# Fitting a helical minibinder to a glyoxalase-like domain

Several β-strands and their adjoining loops form the surface that this 92-residue minibinder covers on its target, a glyoxalase-like domain-containing protein from Actinomycetes. The structures here are computed, not measured, so every effect on binding is a prediction.

Target sequence: MKGAFVLANNPGLYRQIEAVLVPAGGRTAADQTVQVEDKSGFLFTVFGVIGPEHDLRAAPTDVRGDVSGLDQSTATACWVECRSEALFVRWVRAIASRRPDPTWVLDGDGVLWSADSLDASGLVL

Starting binder: SKEYWRKVFKDVKKEVIFFERRILKEYGIDTDDVEDKILKIFQKVLNEDLFKDKEGLKKFIEEILDIFKEVVPDLDKNELDIYKRILEDMVN

Predicted starting complex, target first:
């Protein structure tokens, strides 16, 4: 499985992501699930409540960008299943640009990124 | 190669367990019966070497999806289709 967590201090995070993806052709399903597909057939799937087991409160292994505003102890997380780093960065940047508050990513290596610092070449899904 | 498809099978198993946990929590289902059915399919994959190639893994995926439908007859059709798409993408 390949993916990363999208984090925010806002409990409405999933709904805000869904609001971005549905107009772009996103398909929704029960229990906070939405999926988009790019022209090459790569999938970007967001799960609102349940991700793989991970301690989201553990100290990150590294930090990229400004993460000082994130409260890891109370942050809302969505799991994103995605195999394409470029597709992931594009959608998370689009999501962040349409959200009123900051967006962060915790990647597969435990690196914590601000959305505006995401880099497909350094991101581990 | 066998080594390549064994790695794909290992990843598909992790994904199946993840989807199982989501379904069980969403629908409030006891894990014991579902785990027994899924373990039987994992055993079948090993006994019949279904992880050897793409077609064997596709067959394995269809059997898992059938278990999900059996355990939760009212499972959201879109949810099942999203899981199917993810699993098939892993073997393509």
């Amino acid at each position: 499985m390949k993916g990363a967590f999208v984090l925010a201090n806002n409990p409405g995070l999933y709904r805000q992501i869904e609001a971005v993806l549905v107009p772009a052709g996103g398909r929704t399903a029960a229990d906070q699930t939405v999926q988009v597909e790019d022209k090459s057939g790569f999938l970007f799937t967001v799960f609102g409540v349940i991700g793989p087991e991970h301690d989201l409160r553990a100290a990150p292994t590294d930090v990229r960008g400004d993460v000082s505003g994130l409260d890891q102890s109370t942050a809302t997380a969505c799991w994103v299943e995605c195999r394409s780093e470029a597709l992931f960065v594009r959608w998370v940047r689009a999501i962040a640009s349409r959200r009123p508050d900051p967006t962060w990513v915790l990647d597969g290596d435990g690196v914590l990124w601000s959305a505006d610092s995401l880099d497909a070449s350094g991101l581990v899904l | 190669s066998k080594e390549y498809w064994r790695k794909v099978f290992k990843d598909v198993k992790k994904e199946v367990i993840f989807f199982e946990r989501r379904i069980l929590k969403e629908y409030g289902i006891d894990t014991d019966d579902v785990e027994d059915k899924i373990l039987k399919i994992f055993q079948k994959v090993l006994n019949e070497d279904l992880f050897k190639d793409k077609e064997g893994l596709k067959k394995f995926i269809e059997e898992i999806l059938d278990i999900f439908k059996e355990v939760v007859p009212d499972l959201d059709k879109n949810e099942l289709d999203i899981y199917k798409r993810i699993l098939e993408d892993m073997v393509n």

The target presents a hydrophobic patch, M1, F47 and W79, among polar and charged residues that include R27, D31, E37 and R83. The binder meets it with helix 1, helix 4 and the loop preceding helix 4. Each variant is compared with the parent, the best design so far. Mutations always refer to the binder.

## The loop at the rim and the central strands

The first variant is E26F/M90Q. Binder E26, in helix 1, lies against the like-charged target D31, while M90, in helix 4, only grazes target M1. The pair is expected to enhance affinity, and this variant becomes the parent. F26 rests on target A30 and D31, Q90 stays peripheral, and binder R22 gains a salt bridge to D31. Relief of charge repulsion is a plausible reason, although neither mutation is tested alone.

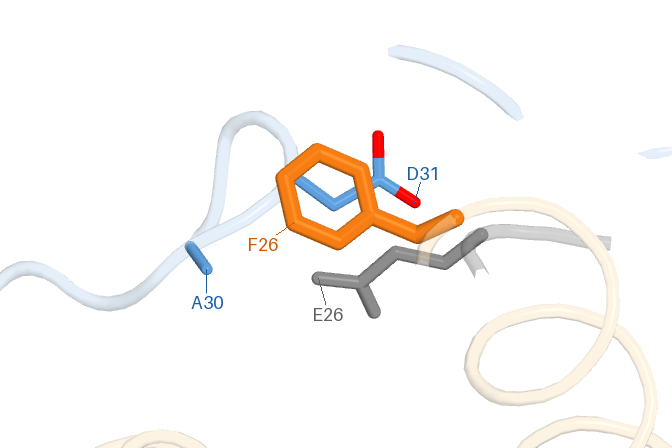
E26F beside target A30 and D31, with the old side chain in gray, the new one in orange and target residues in blue. Each close-up shows one of several predicted models, with close polar atoms joined by dashes; a bond that most other predictions lack is treated as absent in the text.

E15G/F26M/I86V alters both helices. Binder E15 touches target M1 near the like-charged E81, F26 covers the A30–D31 loop, and I86 sits on target T45, F47 and E81. The variant scores below the parent. G15 hardly reaches M1, M26 lies on target V49 instead, and V86 loses F47. The binder's R22 also loses its salt bridge, so weaker packing and lost charge pairing may both contribute.

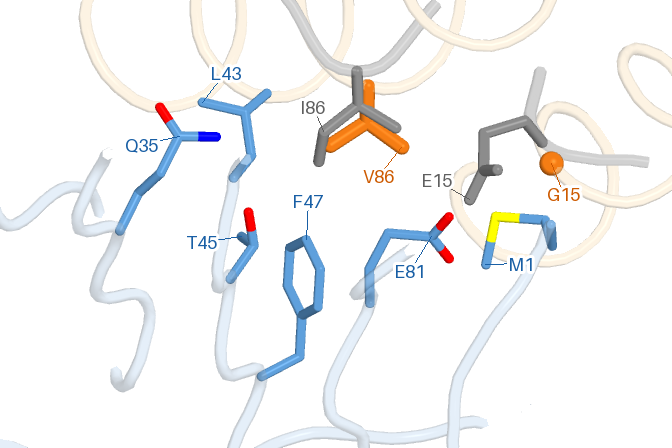
I86V and E15G with target M1, T45, F47 and E81.

F26H/I86T places polar side chains at the same loop contact and the same strand contact. It is expected to reduce affinity. H26 still covers target A30 and D31, but T86 trades its packing for a hydrogen bond to target Q35, and binder D76 leaves A29 and A30. One likely lesson is that a hydrogen bond repays the loss of nonpolar contact poorly here.

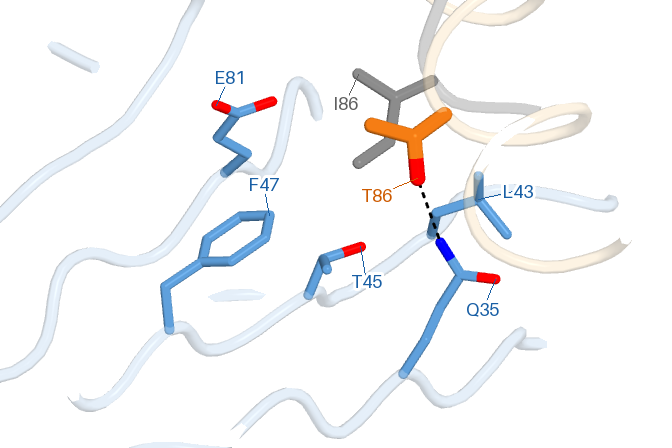
I86T among target Q35, T45, F47 and E81.

## Helix 1 over the aromatic patch

In the parent, binder F19 and R22 both lean on target F47, and R22 also bonds to D31 and the V49 backbone. F19N/R22V/Q90E replaces them, along with the peripheral Q90. This variant scores far below the parent, and modeling finds no reliable bound arrangement. There are no new contacts to interpret, but asparagine and valine seem too short to do the work of the original side chains.

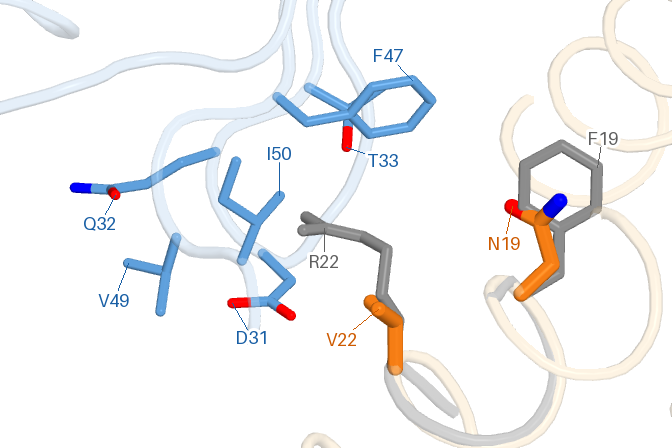
R22V and F19N, laid onto the parent's pose, near target D31, T33, F47 and V49.

F18V/F26Y/I82H changes binder F18, which spans target M1, F47 and W79, together with F26 at the loop and I82 on target T33 and Q35. A large drop in affinity is predicted, and the binder's placement is again uncertain. Removing a ring from the hydrophobic patch could explain this, but the other mutations cannot be excluded.

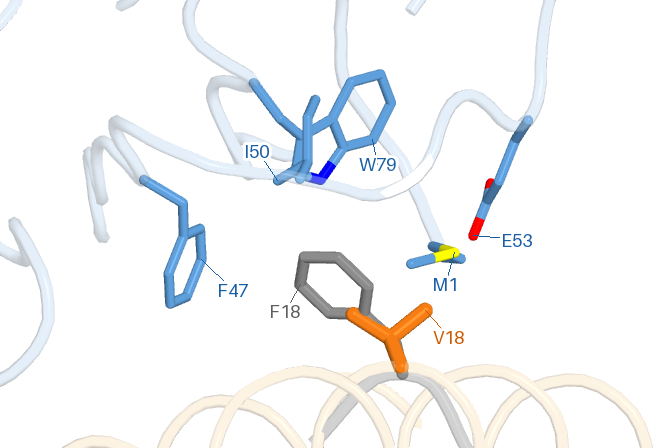
F18V, laid onto the parent's pose, facing target M1, F47 and W79.

## The flanks near M1 and R27

K14I/N78D acts on opposite flanks. Binder K14 brushes target M1, while N78, in helix 4, touches A29 and hydrogen-bonds to R27 and the T28 backbone. The result scores below the parent. I14 now lies against M1 and D78 forms a salt bridge with R27, but the T28 bond is gone. Aspartate lacks asparagine's amide hydrogen-bond donor, which may matter more than its added charge.

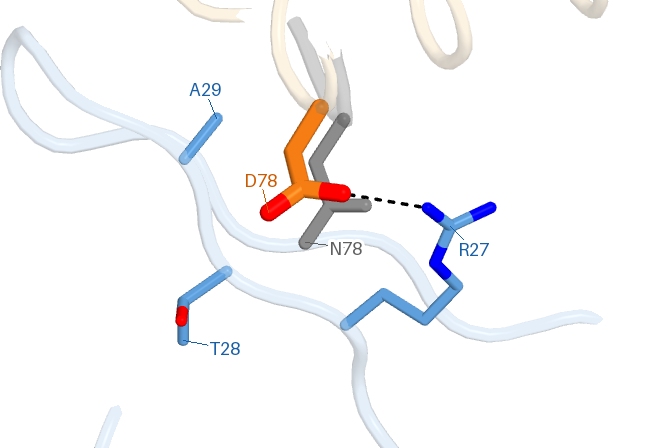
N78D alongside target R27, T28 and A29.

Next comes F18M/K25R/D76G. Binder F18 occupies the hydrophobic patch, K25 skims target V49, and the loop residue D76 touches target A29 and bonds to the A30 backbone. These mutations are expected to reduce affinity sharply. M18 keeps only M1, R25 remains marginal, G76 makes no lasting contact, and binder R22 loses its bonds to D31. Methionine, though hydrophobic, apparently cannot span the patch as a ring does.

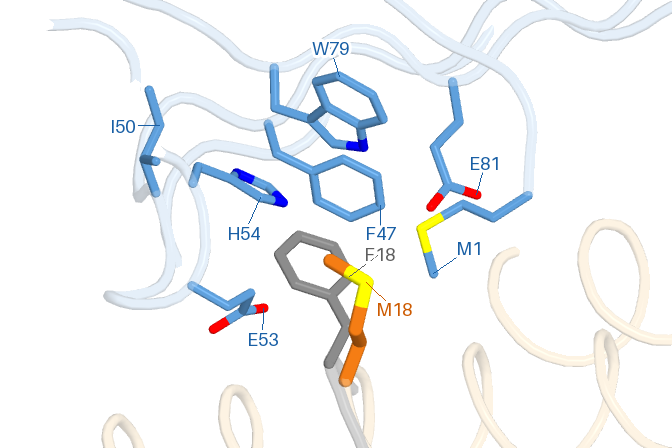
F18M with target M1, F47 and W79.

K14E/E79M/D81H changes binder K14 and E79, which lightly touch target M1 and the A29–A30 segment respectively, and D81, which forms a salt bridge with target R27. The variant scores above the parent and takes its place. E14 rests on M1 and hydrogen-bonds to its backbone, M79 lies on target A29 and D31, and H81 both contacts and hydrogen-bonds to R27. Binder Y83 exchanges its contact with F47 for a hydrogen bond to D31. Closer contact on both flanks may explain the gain, as may removing an acid near D31.

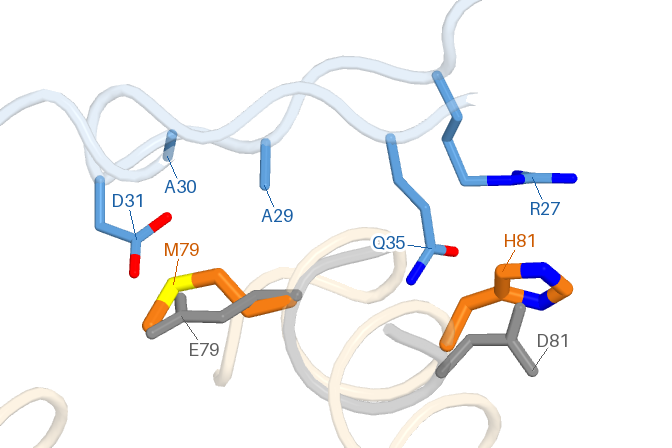
E79M and D81H with target R27, A29, A30 and D31.

F26N/H81T shortens the binder side chains that cover the target's A30–D31 loop and R27. Predicted affinity falls far below the parent's. N26 only grazes target V49, and T81 scarcely reaches R27. Farther away, binder E14 loses M1 and F18 loses F47, suggesting that changes at the rim can unsettle the center.

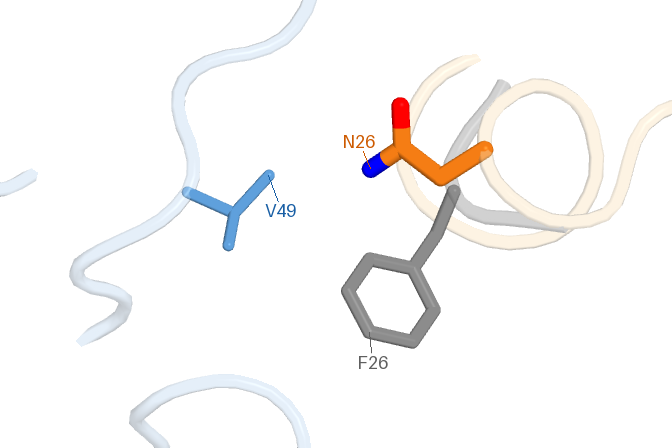
F26N near target V49, with the parent binder laid onto the variant's pose.

## Around F47 and M1

E15R/F19N/N78A reverses the charge of binder E15 near target E81, removes the F19 ring from target F47, and takes away the bonds from N78 to target R27 and T28. It scores far below the parent, with no dependable model of the complex. Any attraction between R15 and E81 seems insufficient to offset the other changes. Both variants containing F19N fare this way, though neither isolates it.

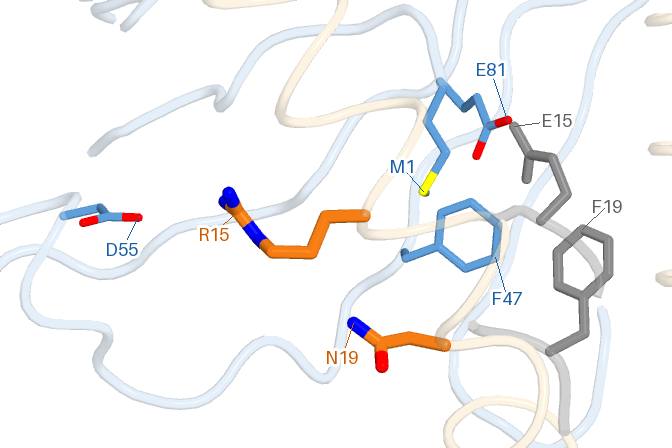
E15R and F19N, laid onto the parent's pose, near target M1, F47 and E81.

F19Y/R22M revisits the binder's pair on target F47, where R22 also bonds to D31 and T33. A large loss of affinity is expected. Both new side chains still touch F47, but methionine cannot make arginine's polar bonds, and the binder shifts, separating its F18 from target W79. Arginine probably helps fix the position of helix 1, although the added hydroxyl on Y19 may also interfere.

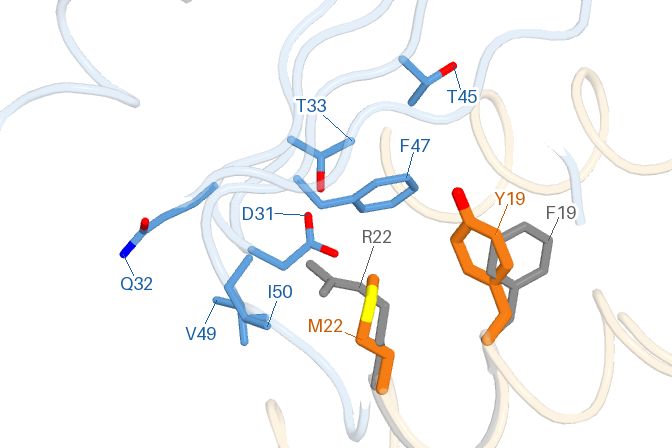
R22M and F19Y with target D31, T33 and F47.

E14R/F18Y/Y83T alters binder E14 at the target M1 backbone, F18 on the hydrophobic patch, and Y83, which hydrogen-bonds to target D31. This combination scores below the parent. R14 touches M1 without the hydrogen bond, Y18 keeps M1 and F47 but exchanges W79 for E53, and T83 has no stable partner. The loss is smaller than in variants lacking a ring at binder position 18, consistent with tyrosine being a partial substitute.

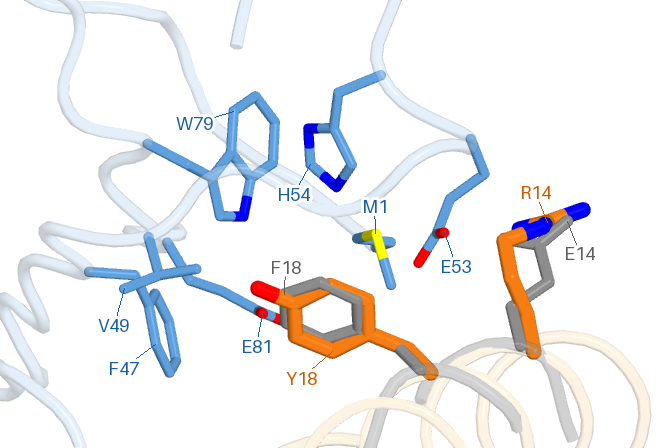
F18Y and E14R with target M1, F47, E53 and W79.

## The polar border and the strands beneath helix 4

E15G/H81Y removes the binder glutamate beside target M1 and E81 and replaces the histidine bonded to target R27. Predicted affinity is essentially unchanged, and the parent is kept. G15 has little contact with M1, while Y81 lies on R27 without a hydrogen bond. Unless the effects cancel, neither the glutamate nor that bond is essential.

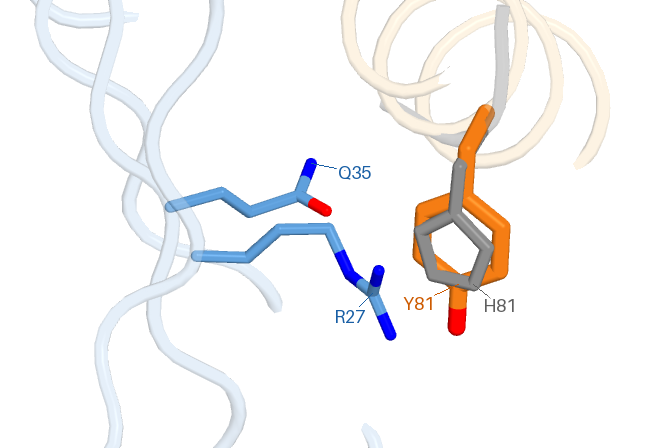
H81Y beside target R27 and Q35.

F26H/H81E changes the binder's ring on target A30 and D31 and its ring on R27. The variant scores level with the parent, which again stays. H26 preserves the loop contacts, whereas E81 of the binder only brushes R27. Position 81 thus appears tolerant, and the earlier loss with F26H/I86T more likely stems from I86T, although the parents differ.

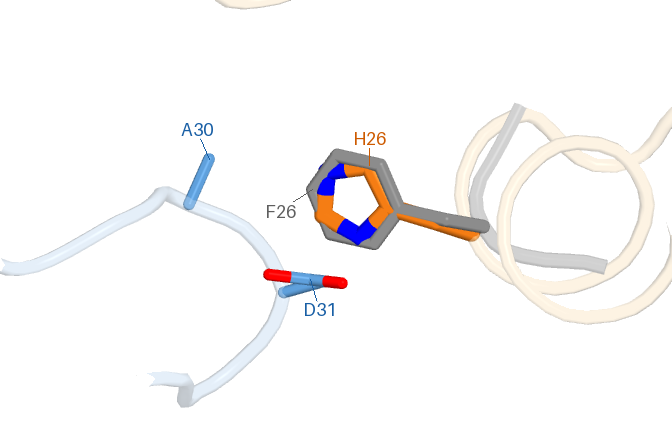
F26H against target A30 and D31.

E14N/Y83R/N92Q replaces binder E14 and Y83, hydrogen-bonded to target M1 and D31 respectively, and the terminal N92, which grazes target R83. It is expected to reduce affinity. The binder's new arginine forms a salt bridge with D31 and Q92 stays marginal, but N14 loses M1, and binder I86 loses target F47. The salt bridge apparently does not compensate for these losses.

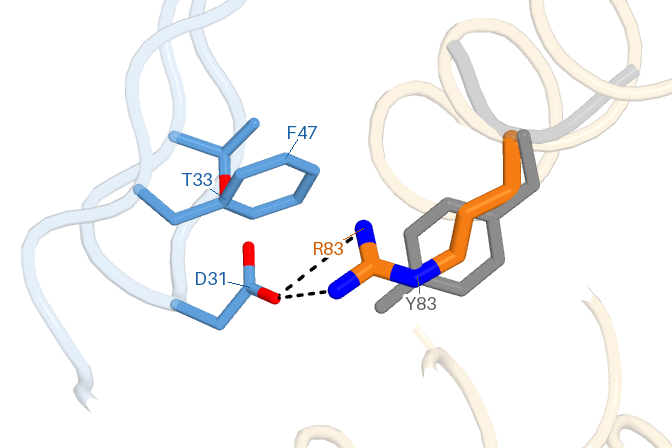
Y83R near target D31, T33 and F47.

E15Q/F18N/I86N puts amides in place of binder E15 near target E81, F18 on the hydrophobic patch, and I86 on target T45 and F47. The variant scores far below the parent. Q15 hydrogen-bonds to E81 and N86 to target Q35 and T45, while N18 leaves the patch for target I50. Neither N18 nor N86 covers F47, and the new bonds probably cannot repay that lost burial.

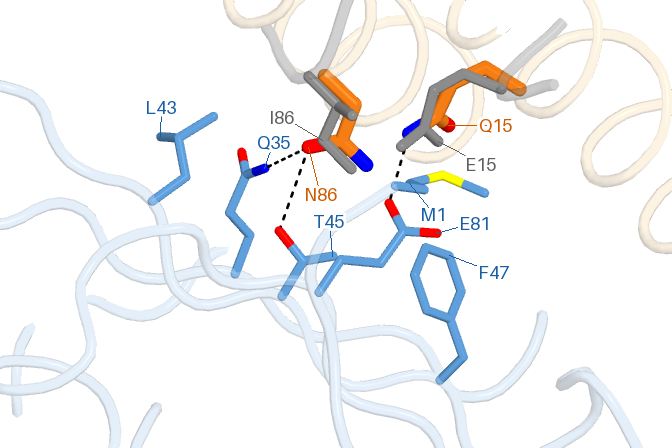
I86N and E15Q with target M1, Q35, T45, F47 and E81.

## What the target asks of a binder

The best design overall carries E26F/M90Q and K14E/E79M/D81H. It scores above the starting binder, and its interface is modeled with confidence.

Final binder: SKEYWRKVFKDVKEEVIFFERRILKFYGIDTDDVEDKILKIFQKVLNEDLFKDKEGLKKFIEEILDIFKEVVPDLDKNMLHIYKRILEDQVN

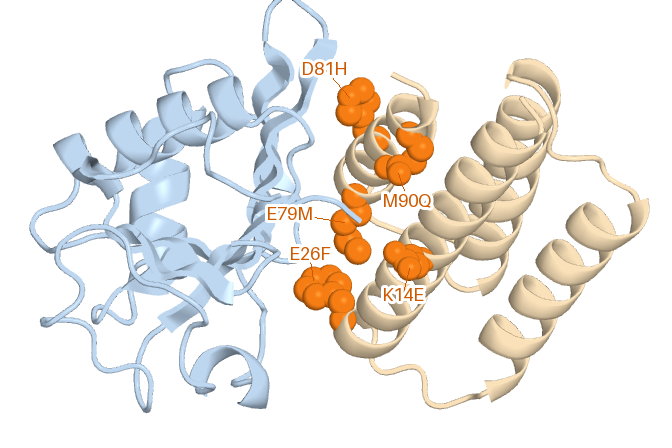
The final complex, with the target in pale blue, the binder in pale orange and side chains that differ from the start as orange spheres.

Because every variant combines mutations, preferences at single positions remain inferences. The predictions favor a hydrophobic center around target F47, with phenylalanine at binder positions 18 and 19 and isoleucine at 86. They also favor arginine at binder position 22, which touches F47 while bonding to target D31 and T33.

Around that center, the favored binder has E14 at the target M1 backbone, N78 at the T28 backbone, and M79 and Y83 beside D31. Phenylalanine or histidine at binder position 26 covers the target's A30–D31 loop. Binder position 81 appears to accept histidine, tyrosine or glutamate. Binder R85 and D89 pair with target E37 and R83, but are never varied.

The predictions argue against an acid at binder position 26, against shorter or more polar side chains over F47, and against giving up packing or backbone hydrogen bonds merely to add a salt bridge.